The target was MoaD from Methanothrix, the small sulfur-carrying subunit of molybdopterin synthase.

Target sequence: MRVVVRSFARFREVVGEEAAFDLPEGSTLADLLEEVASAHPGLERVLSELEGAGGIGVTVLLNRRGADPSDLRRTVLEEGDEVAILPPFSGG

Starting minibinder, 82 residues: SRAILRALLRQVKRFARALIRRFGVSPNLAEAFQLYMENRAWRMVERSSASLRILRRRLHRSLVRVASRNFGIPEAELRKIP

Structure prediction before any mutation:
Amino acid sequence: MRVVVRSFARFREVVGEEAAFDLPEGSTLADLLEEVASAHPGLERVLSELEGAGGIGVTVLLNRRGADPSDLRRTVLEEGDEVAILPPFSGG
Amino acid sequence: SRAILRALLRQVKRFARALIRRFGVSPNLAEAFQLYMENRAWRMVERSSASLRILRRRLHRSLVRVASRNFGIPEAELRKIP
Repeated sequence: MRVVVRSFARFREVVGEEAAFDLPEGSTLADLLEEVASAHPGLERVLSELEGAGGIGVTVLLNRRGADPSDLRRTVLEEGDEVAILPPFSGG
Repeated sequence: SRAILRALLRQVKRFARALIRRFGVSPNLAEAFQLYMENRAWRMVERSSASLRILRRRLHRSLVRVASRNFGIPEAELRKIP
């Protein structure tokens, strides 16, 4: 199945503004993020820094809706899904 | 309500466009902001039975606050965006 990753700010420079990924049927959002990180080592560093800091986290959207970080391994992707990796936003 | 949600999503989109036109925010960053705020608008509709007028006011306040903190634009200038 094919999914599209949209990347912004620093993530755009690492992954590209838009990239398509072909994944096995039944792949999860966690599987996709691992594949993106494998293809783009700079992304792993950014994600690791945000997880380790205890501060503002990266926002991942599936089809324009926020994905709960605790659900990444349970969130099954479908053909044509769009995943967005947003910079950390504070406030609100 | 789908009608309320659509109105709020249009409000977010108009605000994000204004960030580009009035304040020179890059299109990539403005789109990131739009997507982020659309998600917040979804949550507002899910969590509240408030009227559209109340939700628009709450959303505008949030748009101003978030944009100010992340782009360094004074809130007073952002409040001028309808």

The site combined a hydrophobic patch (target Phe8, Leu86, Pro87 and Phe89), arginines at positions 6, 12, 64 and 65, and a tail ending in Gly91 and Gly92. The binder's second helix laid Ala32, Phe33, Leu35 and Tyr36 against the patch, while its third helix met the tail. All structures and outcomes here were computed from predicted complexes and their interfaces, and none was measured.

The binder carrying L29Y+R65V was predicted to associate about as readily as the starting design, which was retained. Tyr29 rested against target Ala9 as leucine had, and Val65 leaned on target Gly92, which the binder's arginine had only grazed. Neither reached a new partner.

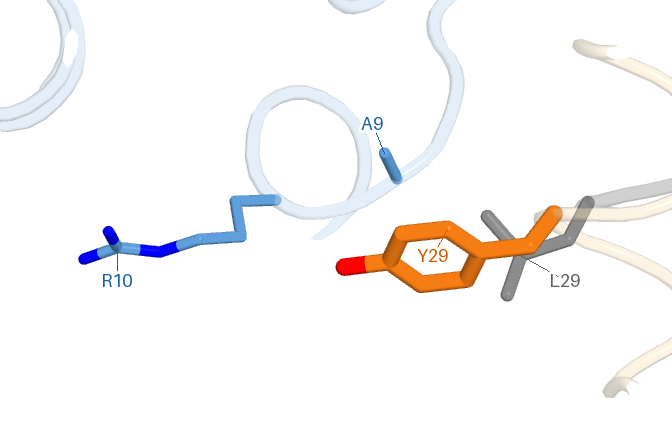
L29Y beside target Ala9 and Arg10, with the old side chain gray, the new one orange and target residues blue. These views use one predicted model apiece and draw its polar contacts as dashes; the text goes by what most predictions agree on, which may be fewer bonds.

With E31V+A32V, the predicted interaction was far weaker than the starting design's, and no reliable pose emerged. Val31 could not keep glutamate's salt bridge to target Arg6, and branched Val32 may have crowded alanine's spot among target Phe8, Pro87 and Phe89.

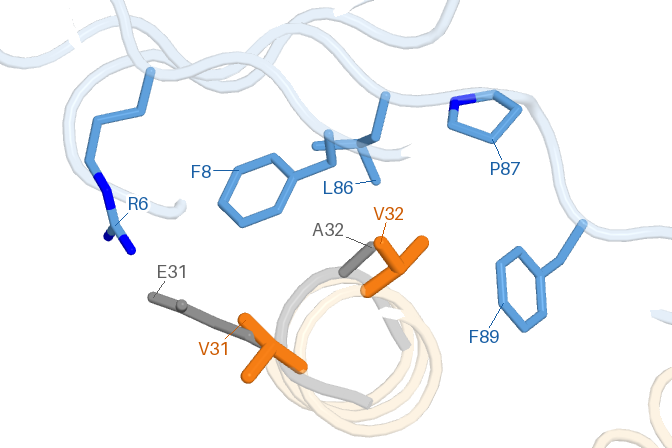
E31V+A32V near target Arg6, Phe8, Pro87 and Phe89.

L29F+E31Y+Y36R+R65V was expected to hold the target far more weakly than the starting design. Its placement was uncertain, but it gave up Glu31's pairing with target Arg6 and put a charge where Tyr36 had met target Phe89. Either could have hurt.

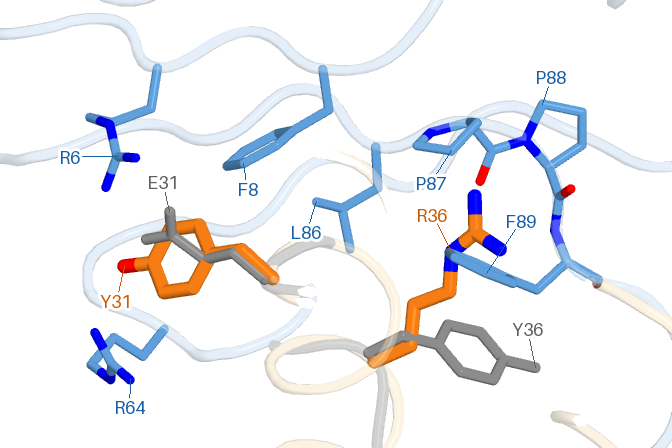
E31Y+Y36R laid onto the earlier design's pose, near target Arg6, Phe8 and Phe89.

N28V+Q34H+N39H+V66S greatly destabilized the modelled complex relative to the start, leaving no dependable pose. Asn28 and Asn39 had hydrogen-bonded to the backbone of target Ala9 and Gly66, respectively. Disturbing those bonds was a plausible cost, though no replacement was tested alone.

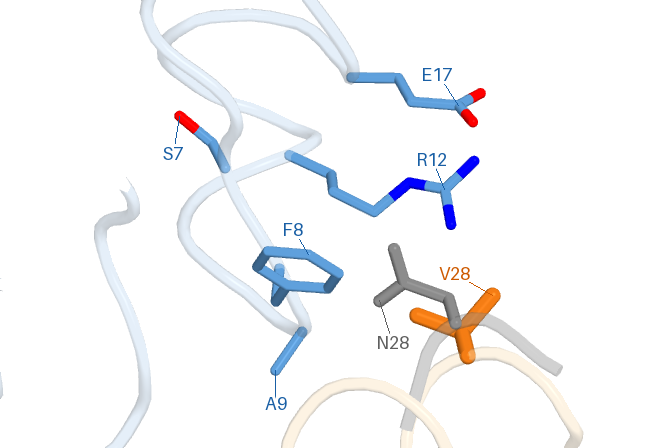
N28V beside target Phe8, Ala9 and Arg12.

Under N39A+S62R+R65K+V66F, predicted binding was about unchanged, so the starting design stayed. Phe66 extended valine's contact with target Gly91 to Phe89 and Ser90, and binder Tyr36 gained a hydrogen bond to the Phe89 backbone. However, binder positions 39 and 40 lost their hydrogen bonds to target Gly66 and Gly92, so gains and losses may have cancelled.

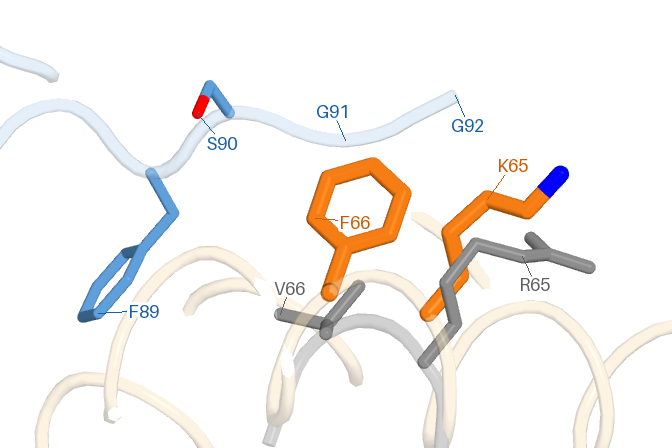
R65K+V66F along the target tail, Phe89 to Gly92.

N28L+L29Y+Q34K+R69Q gave a binder predicted to be far looser than the start, with no trustworthy placement. Leucine's side chain could not reproduce Asn28's hydrogen bond to target Ala9, and Arg69 had lain against target Gly91. L29Y, tolerated earlier, seemed a less likely cause.

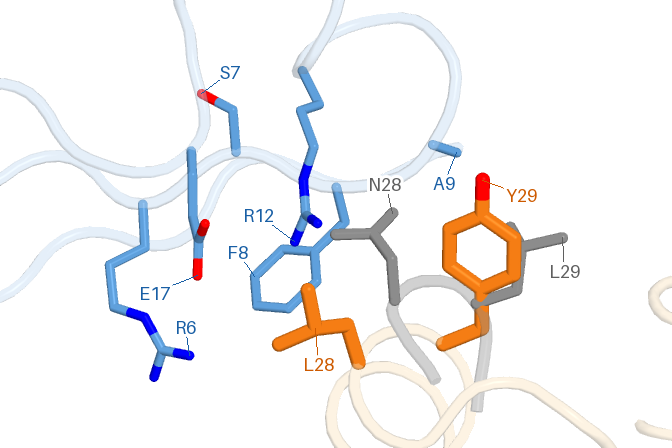
N28L+L29Y near target Phe8, Ala9 and Arg12.

The N28D+N39D design was predicted to associate more readily than the start and became the best design so far. The aspartates kept the asparagines' hydrogen bonds to target Ala9 and Gly66, while Asp28 added a salt bridge to target Arg12 and Asp39 added one to target Arg65. Aspartate is nearly the same shape as asparagine, so the pair probably supplied complementary charge without disturbing the fit. Their separate contributions were unknown.

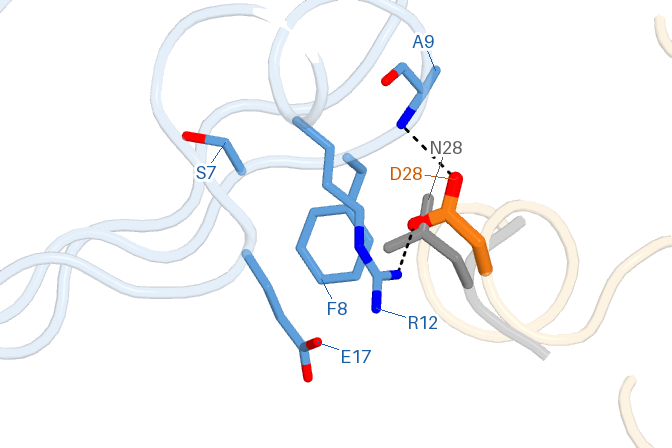
N28D beside target Phe8, Ala9 and Arg12.

In the D28H+A32L+D39R+R69N design, the computed interaction was far weaker than in the best design so far, and the pose was unresolved. Both new acids were gone, Arg39 probably faced repulsion from target Arg65, and Leu32 added bulk where alanine had fitted.

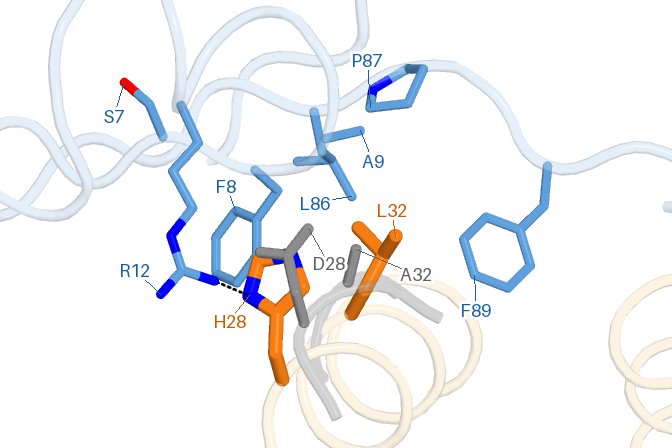
D28H+A32L near target Phe8, Arg12, Pro87 and Phe89.

Adopting A32E+E46K was predicted to loosen the hold on the target greatly compared with the best design so far. No credible pose remained. Glu32 would have pushed a charge into the hydrophobic patch, while Lys46 reversed an acid that had paired with target Arg65.

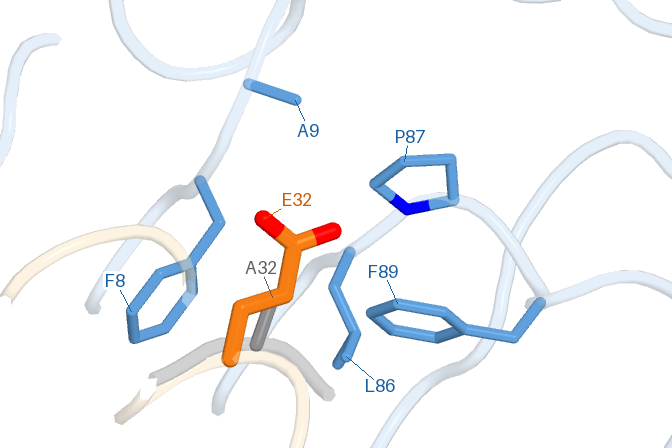
A32E among target Phe8, Leu86, Pro87 and Phe89.

L29F+F33N destabilized the modelled complex relative to the best design so far. Phe29 met target Ala9 more fully than leucine had, and Asn33 still touched target Phe89, though a small amide probably suited that ring less than phenylalanine did. Elsewhere, binder Ala32 lost contact with target Pro87, Val66 with target Gly91, and Asn70 lost its hydrogen bond to target Ser90.

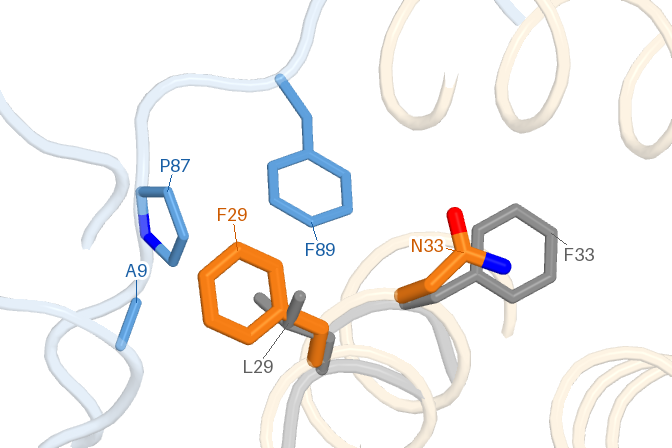
L29F+F33N near target Ala9, Pro87 and Phe89.

Under D28W+A32V+E38P+D39N, predicted binding was far worse than for the best design so far, and the binder could not be placed reliably. The acids paired with target Arg12, Arg64 and Arg65 all disappeared, position 32 grew, and proline may have distorted the second helix.

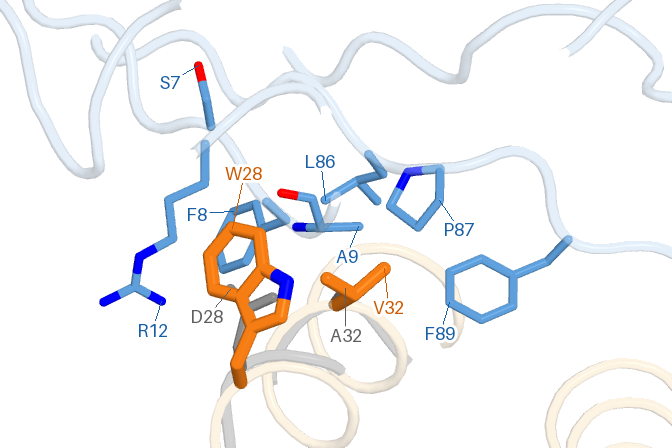
D28W+A32V laid onto the earlier design's pose, near target Phe8, Arg12 and Phe89.

L29N+A32F+D39E+V66A was computed to bind far more loosely than the best design so far, without a settled pose. Glu39 kept the negative charge but lengthened its reach, and Ala66 offered less surface to target Phe89 and Gly91. Crowding by Phe32 was a reasonable suspect, though not an isolated one.

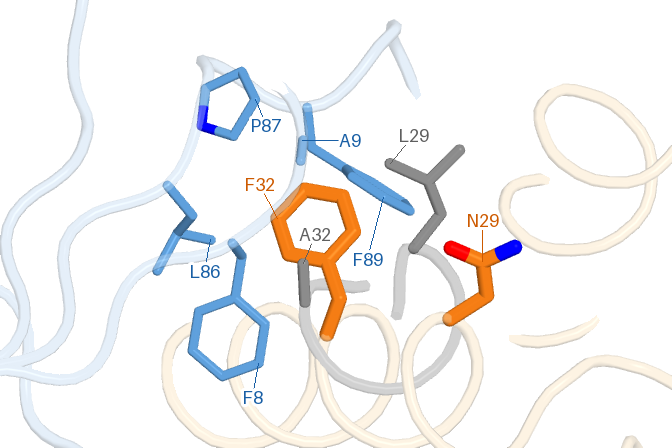
L29N+A32F near target Phe8, Ala9, Pro87 and Phe89.

The F33M+Y36F+R40K+E75K design was predicted to associate more readily than the best design so far and took its place, keeping both aspartates. Met33 and Phe36 preserved their predecessors' contacts with target Phe89, and Phe36 also reached target Thr59. Lys40 settled against target Gly92, which arginine had only brushed, while position 75 had no consistent target contact before or after. Closer packing around the tail may have helped, but no single replacement could be credited.

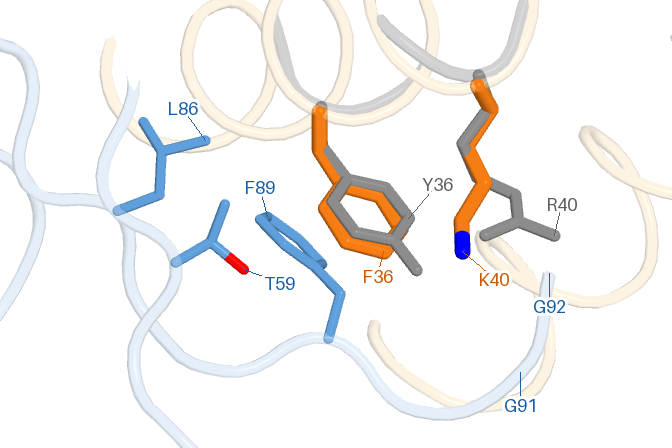
Y36F+R40K near target Thr59, Phe89 and Gly92.

With D28L+E31G+A32Y+V66Q, the predicted interaction was far weaker than in the best design so far and yielded no convincing pose. The acids serving target Arg12 and Arg6 were removed, glycine may have loosened the helix, and tyrosine was probably too large for alanine's space.

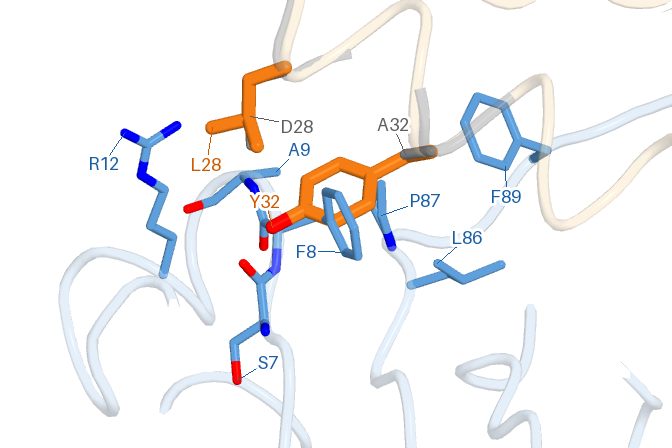
D28L+A32Y laid onto the earlier design's pose, near target Phe8, Arg12 and Phe89.

E31Q+D39Y was expected to hold the target far more weakly than the best design so far. Gln31 still lay against target Phe8 but lost the salt bridge to Arg6. Tyr39 touched target Leu61, Arg65 and Gly66 without aspartate's salt bridge or hydrogen bond, and binder Glu46 also lost its bridge to target Arg65. Added packing apparently could not make up for those polar interactions.

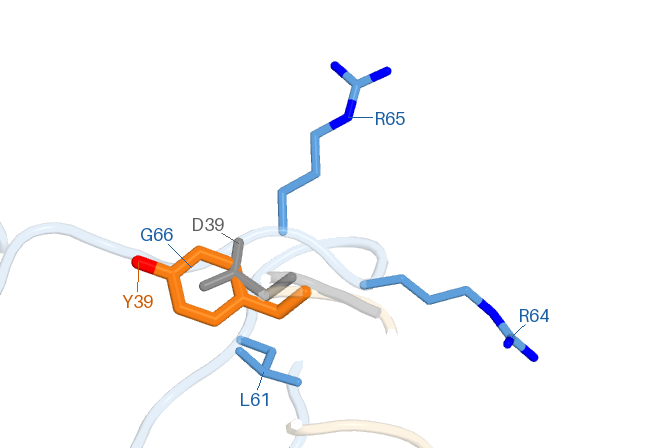
D39Y beside target Leu61, Arg64, Arg65 and Gly66.

L35Q+R43L greatly destabilized the modelled complex relative to the best design so far. Leu35 had contacted target Phe8 and Leu86, whereas Gln35 kept only Phe8, and binder Ala32 slipped away from target Pro87. Position 43 merely skimmed the target in both designs, so a polar group on the hydrophobic patch seemed the likelier cause.

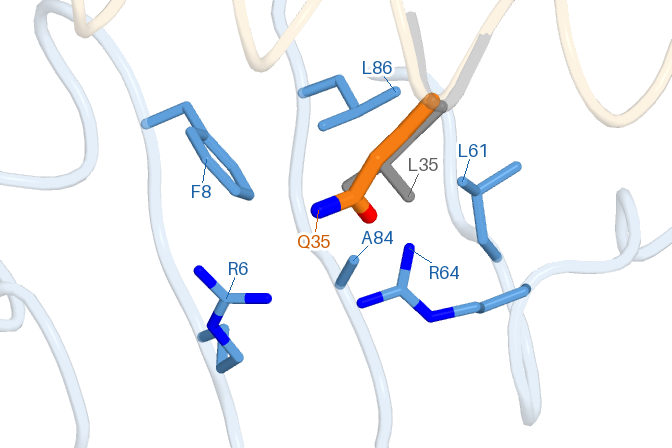
L35Q near target Phe8, Leu61 and Leu86.

The best design overall carried N28D+F33M+Y36F+N39D+R40K+E75K and was predicted to bind far better than the start, with a confidently modelled interface.

Final sequence: SRAILRALLRQVKRFARALIRRFGVSPDLAEAMQLFMEDKAWRMVERSSASLRILRRRLHRSLVRVASRNFGIPKAELRKIP

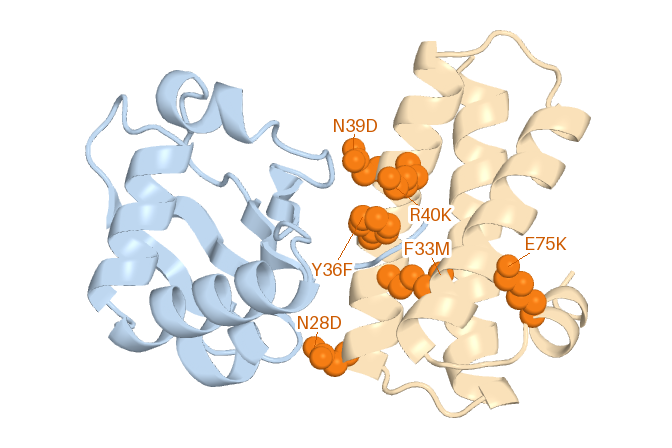
The final complex, with the target pale blue, the binder pale orange and side chains that differ from the start as orange spheres.

The predictions favored a helix with a nonpolar center and acidic edges. At the center, binder Ala32 fitted against target Phe8, Pro87 and Phe89, Leu35 covered target Phe8 and Leu86, and Met33 and Phe36 met target Phe89. Around it, binder Asp28 paired with target Arg12, Glu31 with target Arg6, Glu38 with target Arg64, and Asp39 and Glu46 with target Arg65. Aspartate suited positions 28 and 39, where it also kept hydrogen bonds to the target backbone. Binder Lys40, Val66, Arg69 and Asn70 lined the tail, and positions 29, 65 and 66 tolerated some variation.

The predictions disfavored designs that removed or reversed those acids, put polar side chains at 33 or 35, or enlarged Ala32. Every design with a larger residue at 32 fared far worse, although each carried other replacements, so the preference for alanine there remained an inference.